Swapping side chains on a nanobody against an N-acetyltransferase domain-containing protein

The target, an N-acetyltransferase domain-containing protein: MASTDEQHLAAPVPELHGDGIRLRMWDADSDADVADWLRGITDPEFQRWNTPLKPVTDLDSARESLRTKARETVEGTSVTYCVVDATSGAVLGSIGLQAIEPVLSVGRVGYWVLPEARGRRVAVRALNLASRWAHTQLRLHRLELGHALGHDASCRVAELCGYRYEGTLRGAMFASGRHDDFRDVHLHGRLATDPVPS

The starting nanobody, numbered sequentially along its chain: QVQLQESGGGLVQAGGSLRLSCAASGNIPGPRSMGWYRQAPGKEREFVAGIGVFGILLYADSVKGRFTISRDNAKNTVYLQMNSLKPEDTAVYYCAVIRVNVRLKRIDADYWGQGTQVTVSS

The two are predicted to dock like this:
């Protein structure tokens, strides 16, 4: 097996543009980005519906989280975009794609929106843009979106973006900020062959 | 299994250009990181260029600025555009499915093509 230390970075992932937003890479070397990442992950509304596998509780852990995301993107296991307003450049949230079954061309999407950006259809716009890219450029056949049972806003976003309800997965995510507590997950899926939502 | 078929090799004078293609077929389930390696006689196979699942480009220092990797996912084909070729670029070039481990600073190759000869005359 060949190995080398000689590779080096060339170009970042493509930025995505559309519908008044831009999706760009988070920058772990930007204090502003690290602060916004921390603010998003520690927001009470995010934490009401999500319990991260790896806690992010301060600027140091937020920076390490972003470094991990950048590494995963280079390795091809996930990509995590910063969602910004196309006009102002203000950070609105984040949307990510995990390649969960490469053999089957399956990815799973997840997102969050900063408190001040809620109620402005940011999630719908970001999910549509990322989904189109994932289906047409990455050629993923299937995209999954799971959310905590009872998270009606996420359910509506999924439906508006053509992610059909497929079932409730029992005990399929952590709950209550704890890794010994579990909650049910509402699973949605979208296929590359589905009609494009209008 | 995955089958990789390189094409586009040949003989070219120094300063010239070649474009290699790698067509992937068989059970290729979705986007993969892909790369090019080369092996000159009596030397170890070395990494040349890679393209990640999400489009990140990686280059060996010896080819940076001269070679460009690209991909057409609809055709399951990866390309290596080689410009400003030098005699030391003479080698058999192999396409591979790669796995990048950033923490270990390693690029491992699975599934290899048969290789295509590139010869750069001085």
């Amino acid at each position: 097996m060949a190995s080398t230390d000689e590779q080096h970075l060339a170009a970042p992932v493509p930025e995505l543009h559309g519908d008044g937003i831009r999706l760009r890479m988070w920058d772990a070397d930007s204090d502003a980005d690290v602060a916004d990442w921390l603010r998003g992950i520690t927001d009470p509304e995010f934490q009401r519906w999500n319990t991260p596998l790896k806690p992010v509780t301060d600027l140091d852990s937020a920076r390490e989280s972003l470094r991990t995301k950048a590494r995963e993107t280079v390795e091809g296991t996930s990509v995590t975009y910063c969602v910004v307003d196309a006009t102002s450049g203000a950070v609105l949230g984040s949307i990510g794609l995990q390649a969960i079954e490469p053999v089957l061309s399956v990815g799973r999407v997840g997102y969050w929106v900063l408190p001040e950006a809620r109620g402005r259809r940011v999630a719908v716009r970001a999910l549509n843009l990322a989904s189109r890219w994932a289906h047409t450029q990455l050629r993923l056949h299937r995209l999954e979106l799971g959310h905590a049972l009872g998270h009606d806003a996420s359910c509506r976003v999924a439906e508006l973006c053509g992610y059909r309800y497929e079932g409730t997965l029992r005990g399929a995510m952590f709950a209550s900020g704890r890794h010994d507590d579990f909650r049910d997950v509402h699973l949605h899926g979208r296929l590359a062959t589905d009609p494009v939502p209008s | 299994q995955v089958q990789l078929q390189e094409s586009g090799g040949g003989l070219v004078q120094a300063g010239g250009s070649l474009r290699l293609s790698c067509a992937a077929s068989g059970n290729i389930p979705g986007p993969r990181s892909m790369g090019w390696y080369r092996q000159a006689p009596g030397k170890e196979r070395e990494f040349v260029a890679g393209i990640g699942v999400f489009g990140i480009l990686l280059y060996a220092d010896s080819v940076k600025g001269r070679f460009t990797i690209s991909r057409d996912n609809a055709k399951n084909t990866v390309y290596l555009q080689m410009n400003s070729l030098k005699p030391e670029d003479t080698a058999v070039y192999y396409c591979a499915v790669i796995r990048v481990n950033v923490r270990l600073k390693r690029i491992d190759a699975d599934y290899w093509g048969q290789g295509t000869q590139v010869t750069v005359s001085s």

Every structure and every effect on binding described here was predicted by computation, and none was measured.

We began with two swaps in the binder's CDR2, Gly55 to Ile and Tyr59 to Leu. This variant was predicted to bind worse. Gly55 had only brushed the target's Pro12, while Tyr59 had rested on Ala10 and made a backbone hydrogen bond with His8. The variant had no reliable placement on the target, so we could not tell which swap was responsible, and we kept the starting design.

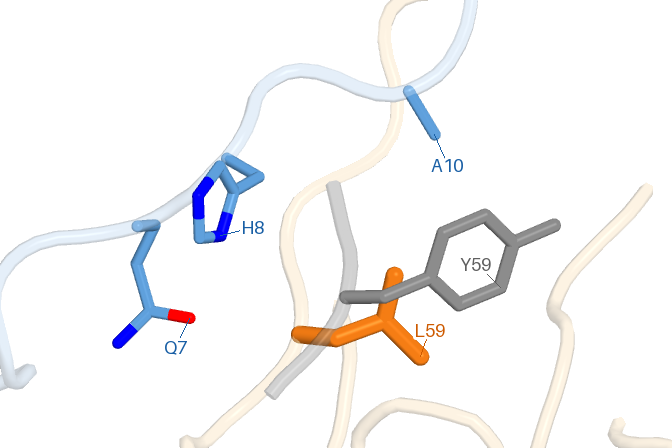
Tyr59 to Leu, with the old side chain in gray, the new one in orange, and the target's Gln7, His8 and Ala10 in blue. Only one of the repeated predictions is pictured each time, with dashes for its possible hydrogen bonds; a bond that most other predictions lack is treated as absent in the text.

Next came Val102 to Thr and Asp110 to Val, both in CDR3. With these, the model suggested, the binder might well bind just as before. Threonine is shaped much like valine, and it kept the contacts with the target's Arg71, Val74 and Glu75 while adding another hydrogen bond to Glu75. Position 110 had no lasting contact either way. Elsewhere, the binder's Phe54 lost touch with Trp133, and its Arg103 no longer sat close to the like charge of Arg71. Gains and losses may have cancelled, and the starting design stayed.

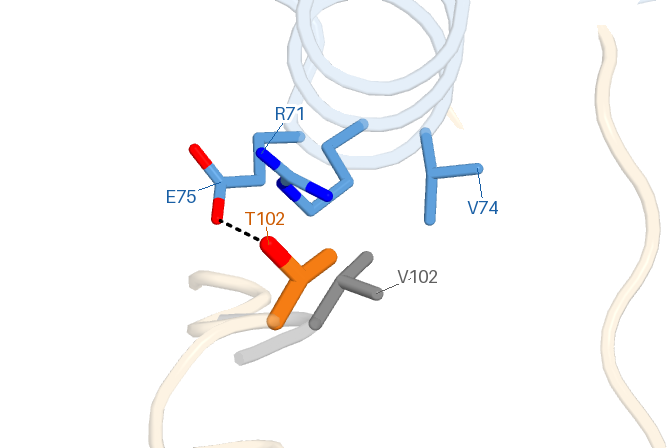
Val102 to Thr, beside the target's Arg71, Val74 and Glu75.

The third step changed Gly52 to Leu and Gly55 to Phe in CDR2. The predicted effect on binding was favorable. Neither glycine had offered the target much. Now Leu52 lay against the target's Val74, and Phe55 settled among Pro14, Trp133, Gln137 and Leu138. The binder's Val100 also reached Val74. Covering this largely hydrophobic surface plausibly explained the gain, though we could not divide the credit between the swaps. Both were carried forward in the best design so far.

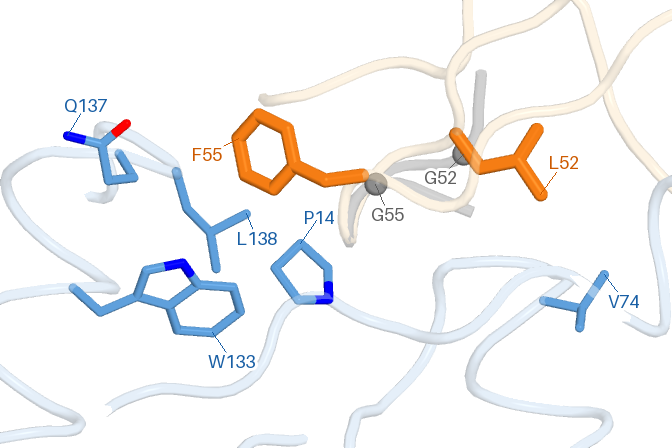
Gly55 to Phe and Gly52 to Leu, with the target's Pro14, Val74, Trp133, Gln137 and Leu138.

On that design we tried Val53 to Thr, Phe54 to Ile and Ile56 to Val in CDR2, plus Lys105 to Tyr in CDR3. Here the prediction was much worse binding. Phe54 had filled a pocket in the target lined by residues including Thr73, Val79, Ile100, Trp133 and Leu138. Beside it, Val53 had touched Gly76, and Ile56 had covered Val13, Thr73 and Val74. Lys105 had formed a salt bridge with the target's Asp5. No dependable complex emerged, perhaps because the swaps trimmed hydrophobic bulk and removed a charge pair at once. We kept none of them.

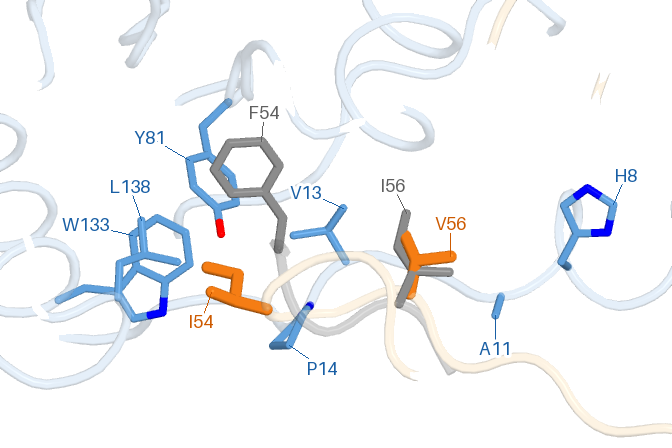
Phe54 to Ile and Ile56 to Val, laid onto the earlier design's pose near the target's Val13, Pro14, Trp133 and Leu138.

The fifth step combined Ile56 to Asp, Leu57 to Trp, Asn101 to Asp and Arg103 to Leu. Adding these was expected to make binding far weaker. Leu57 and Asn101 had only grazed the target's Ala11 and Glu75, and Arg103 had leaned on Arg71 despite their like charges. The variant found no convincing position, so any explanation was an inference. Aspartate at 56 would bring a charge to the mostly nonpolar patch around the target's Val13 and Val74, and at 101 it could repel Glu75. The set was dropped.

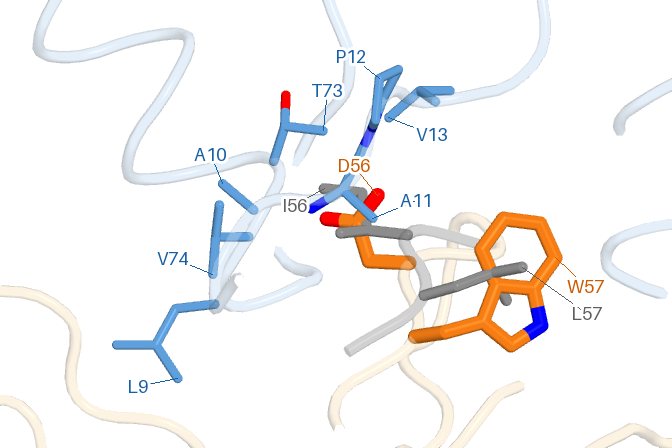
Ile56 to Asp and Leu57 to Trp, with target residues including Ala11, Val13, Thr73 and Val74.

Then came Phe55 to Gly, Ile56 to Pro, Ile107 to Ala and Ala109 to Pro. This variant probably bound much worse, going by the prediction, and its placement was uncertain. Positions 107 and 109 in CDR3 had contributed little contact. In CDR2, glycine removed the ring that had lain on the target's Pro14 and Trp133, while proline replaced a well-packed side chain and could have distorted the loop. The best design so far stood.

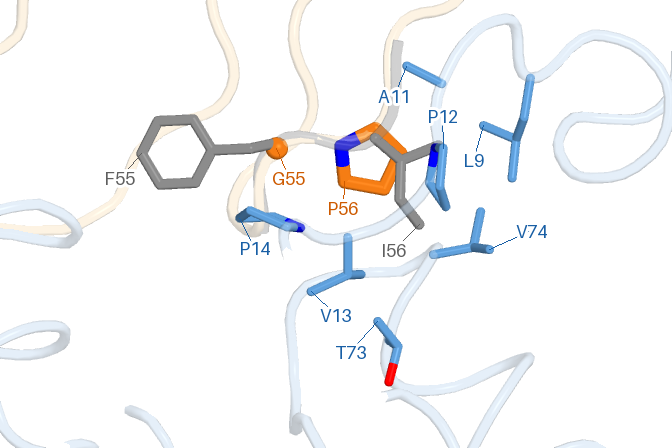
Ile56 to Pro and Phe55 to Gly, near the target's Val13, Pro14, Thr73 and Val74.

Step seven brought Val53 to Gln, Phe54 to Val, Leu57 to Met and Lys105 to Trp. With these, the modelled binder might well hold the target far less tightly. As in step four, the ring at 54 gave way to a smaller branched side chain, and the salt bridge to the target's Asp5 became impossible. Again no trustworthy complex formed. Either loss could have mattered, as could the swaps at 53 and 57, and all were discarded.

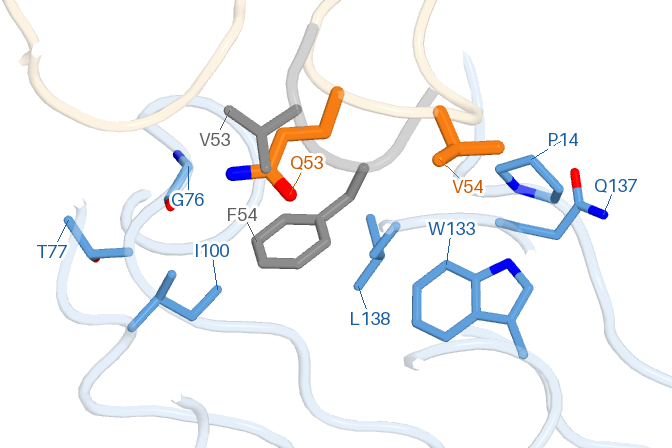
Phe54 to Val and Val53 to Gln, laid onto the earlier design's pose by the target's Gly76, Thr77, Ile100, Trp133 and Leu138.

The eighth step paired Phe54 to Leu with Val102 to Tyr. The computed effect was strongly unfavorable, with no settled way of docking. Leucine stayed hydrophobic but lacked the broad, flat face that phenylalanine had presented to the target's pocket. Tyrosine may have been too large for valine's spot against the target's helix at Arg71, Val74 and Glu75. Neither swap was kept.

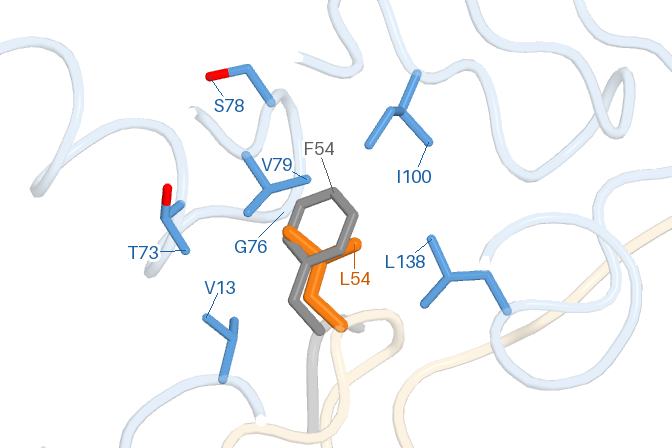
Phe54 to Leu, among target residues including Thr73, Val79, Ile100 and Leu138.

We then tried Pro29 to Met in CDR1, Leu57 to Thr in CDR2, and Asn101 to Ser and Asp108 to Glu in CDR3. This time the prediction was better binding. Where Leu57 had skimmed the target's Ala11, Thr57 hydrogen-bonded to that residue's backbone and restored a backbone-to-backbone bond with Ala10 that the starting design had made. Met29 gave up proline's contact with the target's Val103, Ser101 touched the target only lightly, and Glu108 made no lasting contact. The binder's Arg103 also left Arg71, possibly easing repulsion. The hydrogen bonds were an appealing explanation, but no swap was tested alone. All four went into the best design so far.

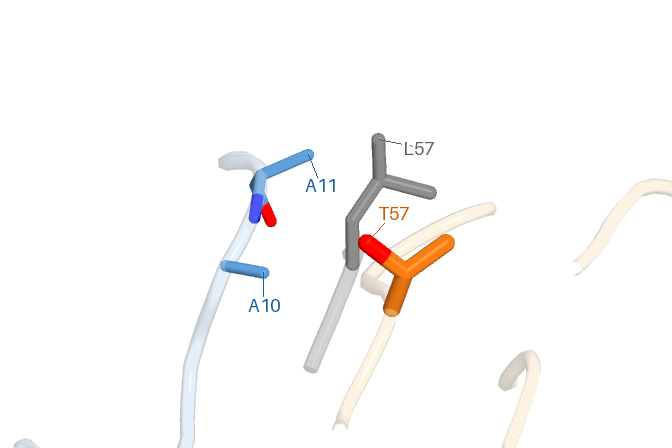
Leu57 to Thr, alongside the target's Ala10 and Ala11.

The tenth step made Arg32 to Lys, Phe55 to Trp, Tyr59 to Gln and Val102 to Leu. These were expected to make binding weaker. Trp55 met the same target residues as phenylalanine had, and position 32 stayed marginal. Gln59 kept Ala10 and gained a backbone bond with His8, while the binder's Ile56 picked up Thr73. Leu102 retained its backbone bond to the target's Glu75 but no longer nestled against that residue. So small a loss did not clearly explain the result. We set the variant aside.

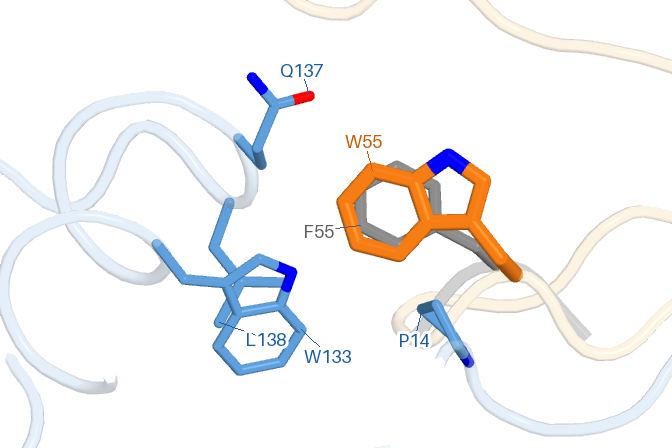
Phe55 to Trp, with the target's Pro14, Trp133, Gln137 and Leu138.

Next were Phe54 to Trp and Tyr59 to Gly. The variant was predicted to bind much worse and could not be placed with any assurance. Tryptophan might have overfilled the pocket at 54, while glycine removed the side chain resting on the target's Ala10 and could have loosened the binder's backbone. The best design so far was unchanged.

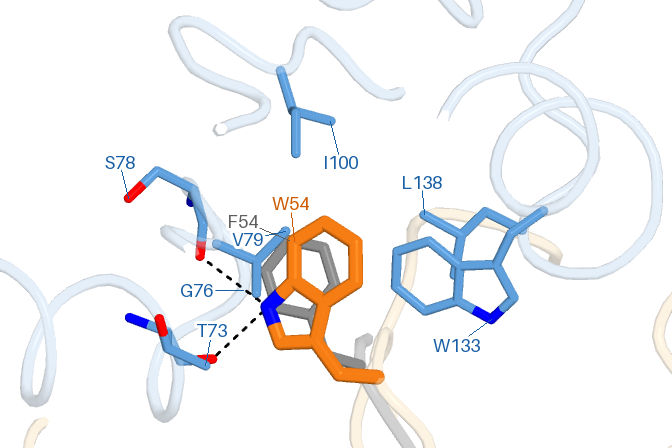
Phe54 to Trp, with target residues including Thr73, Val79, Ile100, Trp133 and Leu138.

Step twelve tried Leu58 to His and Val102 to Gln. With this pair, the computed binding was far weaker and the docking unresolved. Leu58 had lain against the target's Leu9, and Val102 against Arg71, Val74 and Glu75. Both hydrophobic contacts were handed to polar side chains. Since threonine had been tolerated at 102, glutamine's length seemed a likelier problem there than polarity alone, though His58 could equally have been the cause. Both were dropped.

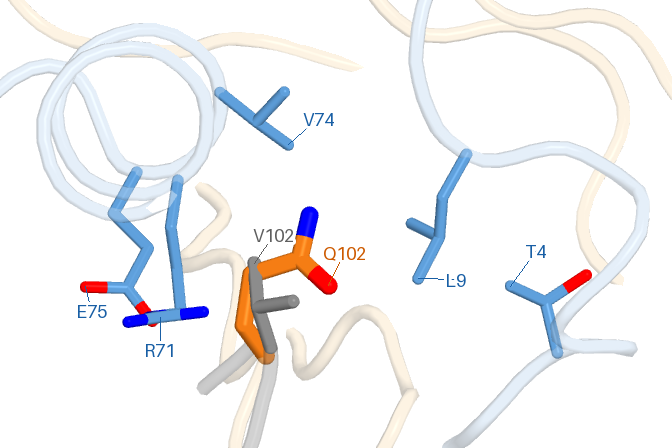
Val102 to Gln, near the target's Thr4, Leu9, Arg71, Val74 and Glu75.

Then we changed Pro31 to Trp, along with Phe54, Phe55 and Leu58 each to Ser. The predicted effect was heavily unfavorable, and no credible complex appeared. Small, polar serines could hardly cover what the two rings and the leucine had covered, including the target's Trp133, Leu138 and Leu9. Tryptophan also put considerable bulk where Pro31 had met the target's Leu140. Nothing was carried forward.

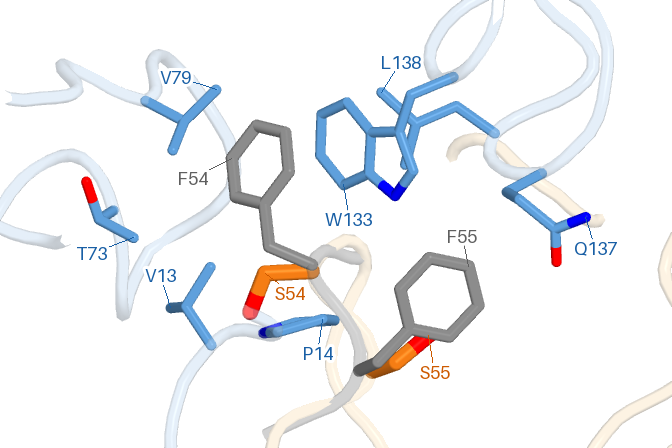
Phe54 to Ser and Phe55 to Ser, laid onto the earlier design's pose near the target's Val13, Pro14, Val79, Trp133 and Leu138.

Step fourteen combined Leu52 to Ala with Phe54 to Trp. Here the model pointed to much worse binding, with the binder's position left in doubt. Alanine was probably too short to reach the target's Val74 as leucine had. Tryptophan at 54 had now appeared in two poor variants with different partners, which strengthened the suspicion of crowding without proving it. We kept Leu52 and Phe54.

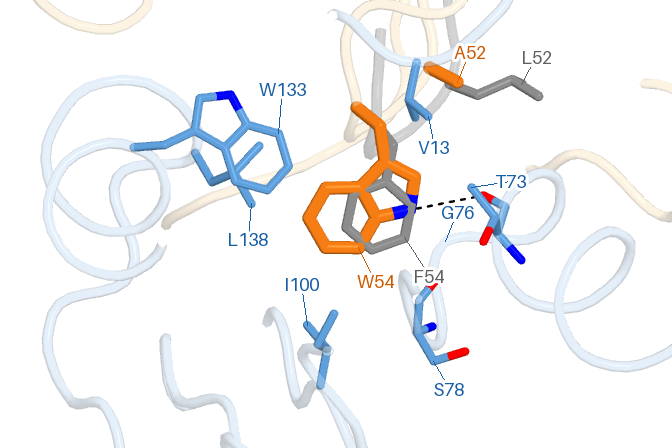
Phe54 to Trp and Leu52 to Ala, with target residues including Val13, Thr73, Ile100, Trp133 and Leu138.

In step fifteen we tried Arg32 to Lys and Ser101 to Arg. Adding these was expected to make little difference to binding. Lys32 lost arginine's faint contact with the target's Pro102 and Val103, and Arg101 only grazed Glu75, forming no salt bridge. The binder's Lys105 gained a backbone bond with the target's Thr4, while Arg103 returned near the like charge of Arg71. Both swapped positions seemed peripheral, and we left them as they had been.

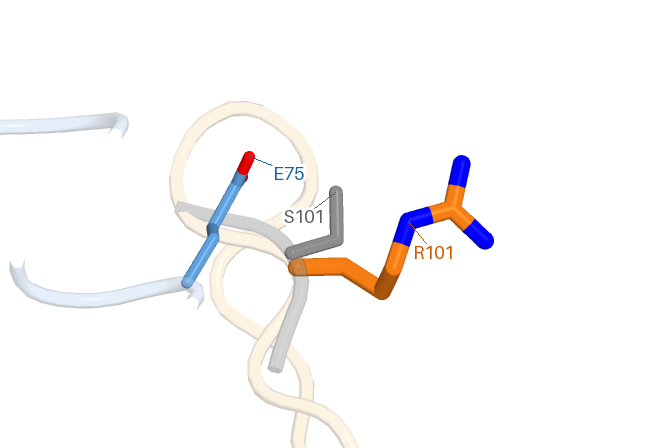
Ser101 to Arg, beside the target's Glu75.

The overall best was the design from step nine, carrying Pro29 to Met, Gly52 to Leu, Gly55 to Phe, Leu57 to Thr, Asn101 to Ser and Asp108 to Glu. It was predicted to bind far better than the start, with moderate confidence in the modelled interface.

Its sequence: QVQLQESGGGLVQAGGSLRLSCAASGNIMGPRSMGWYRQAPGKEREFVAGILVFFITLYADSVKGRFTISRDNAKNTVYLQMNSLKPEDTAVYYCAVIRVSVRLKRIEADYWGQGTQVTVSS

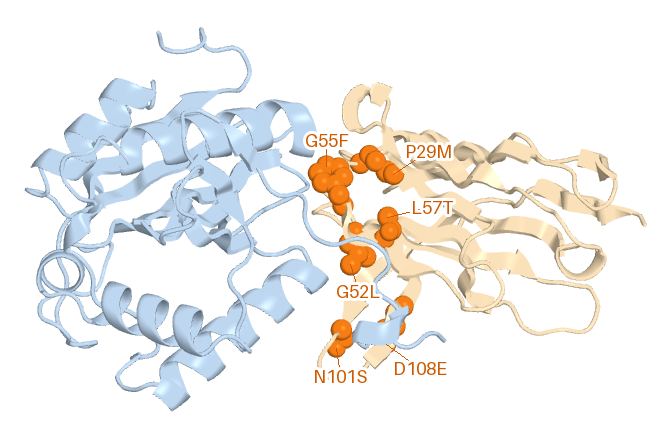
The whole final complex, with the target pale blue, the binder pale orange, and side chains that differ from the start as orange spheres.

So what did this target want? The predictions favored a hydrophobic CDR2, with Phe54 in the pocket by the target's Val79, Ile100, Trp133 and Leu138, and Phe55 beside it over Pro14 and Trp133. Around those rings they favored aliphatic side chains at binder positions 52, 56 and 58, covering the target's Val74, Val13 and Leu9, with Thr57 bonding to the backbone of Ala10 and Ala11, and Tyr59 resting on Ala10. In CDR3, a compact valine or threonine at 102 suited the target's helix. The binder's Pro31 and framework Asn73 held the edge at the target's Leu140, Arg139 and Gln137.

The predictions argued against smaller or larger replacements for Phe54, charged or polar replacements for CDR2's hydrophobic contacts, and long or bulky side chains at 102. Because the swaps always came in groups, those warnings applied most firmly to the combinations tried.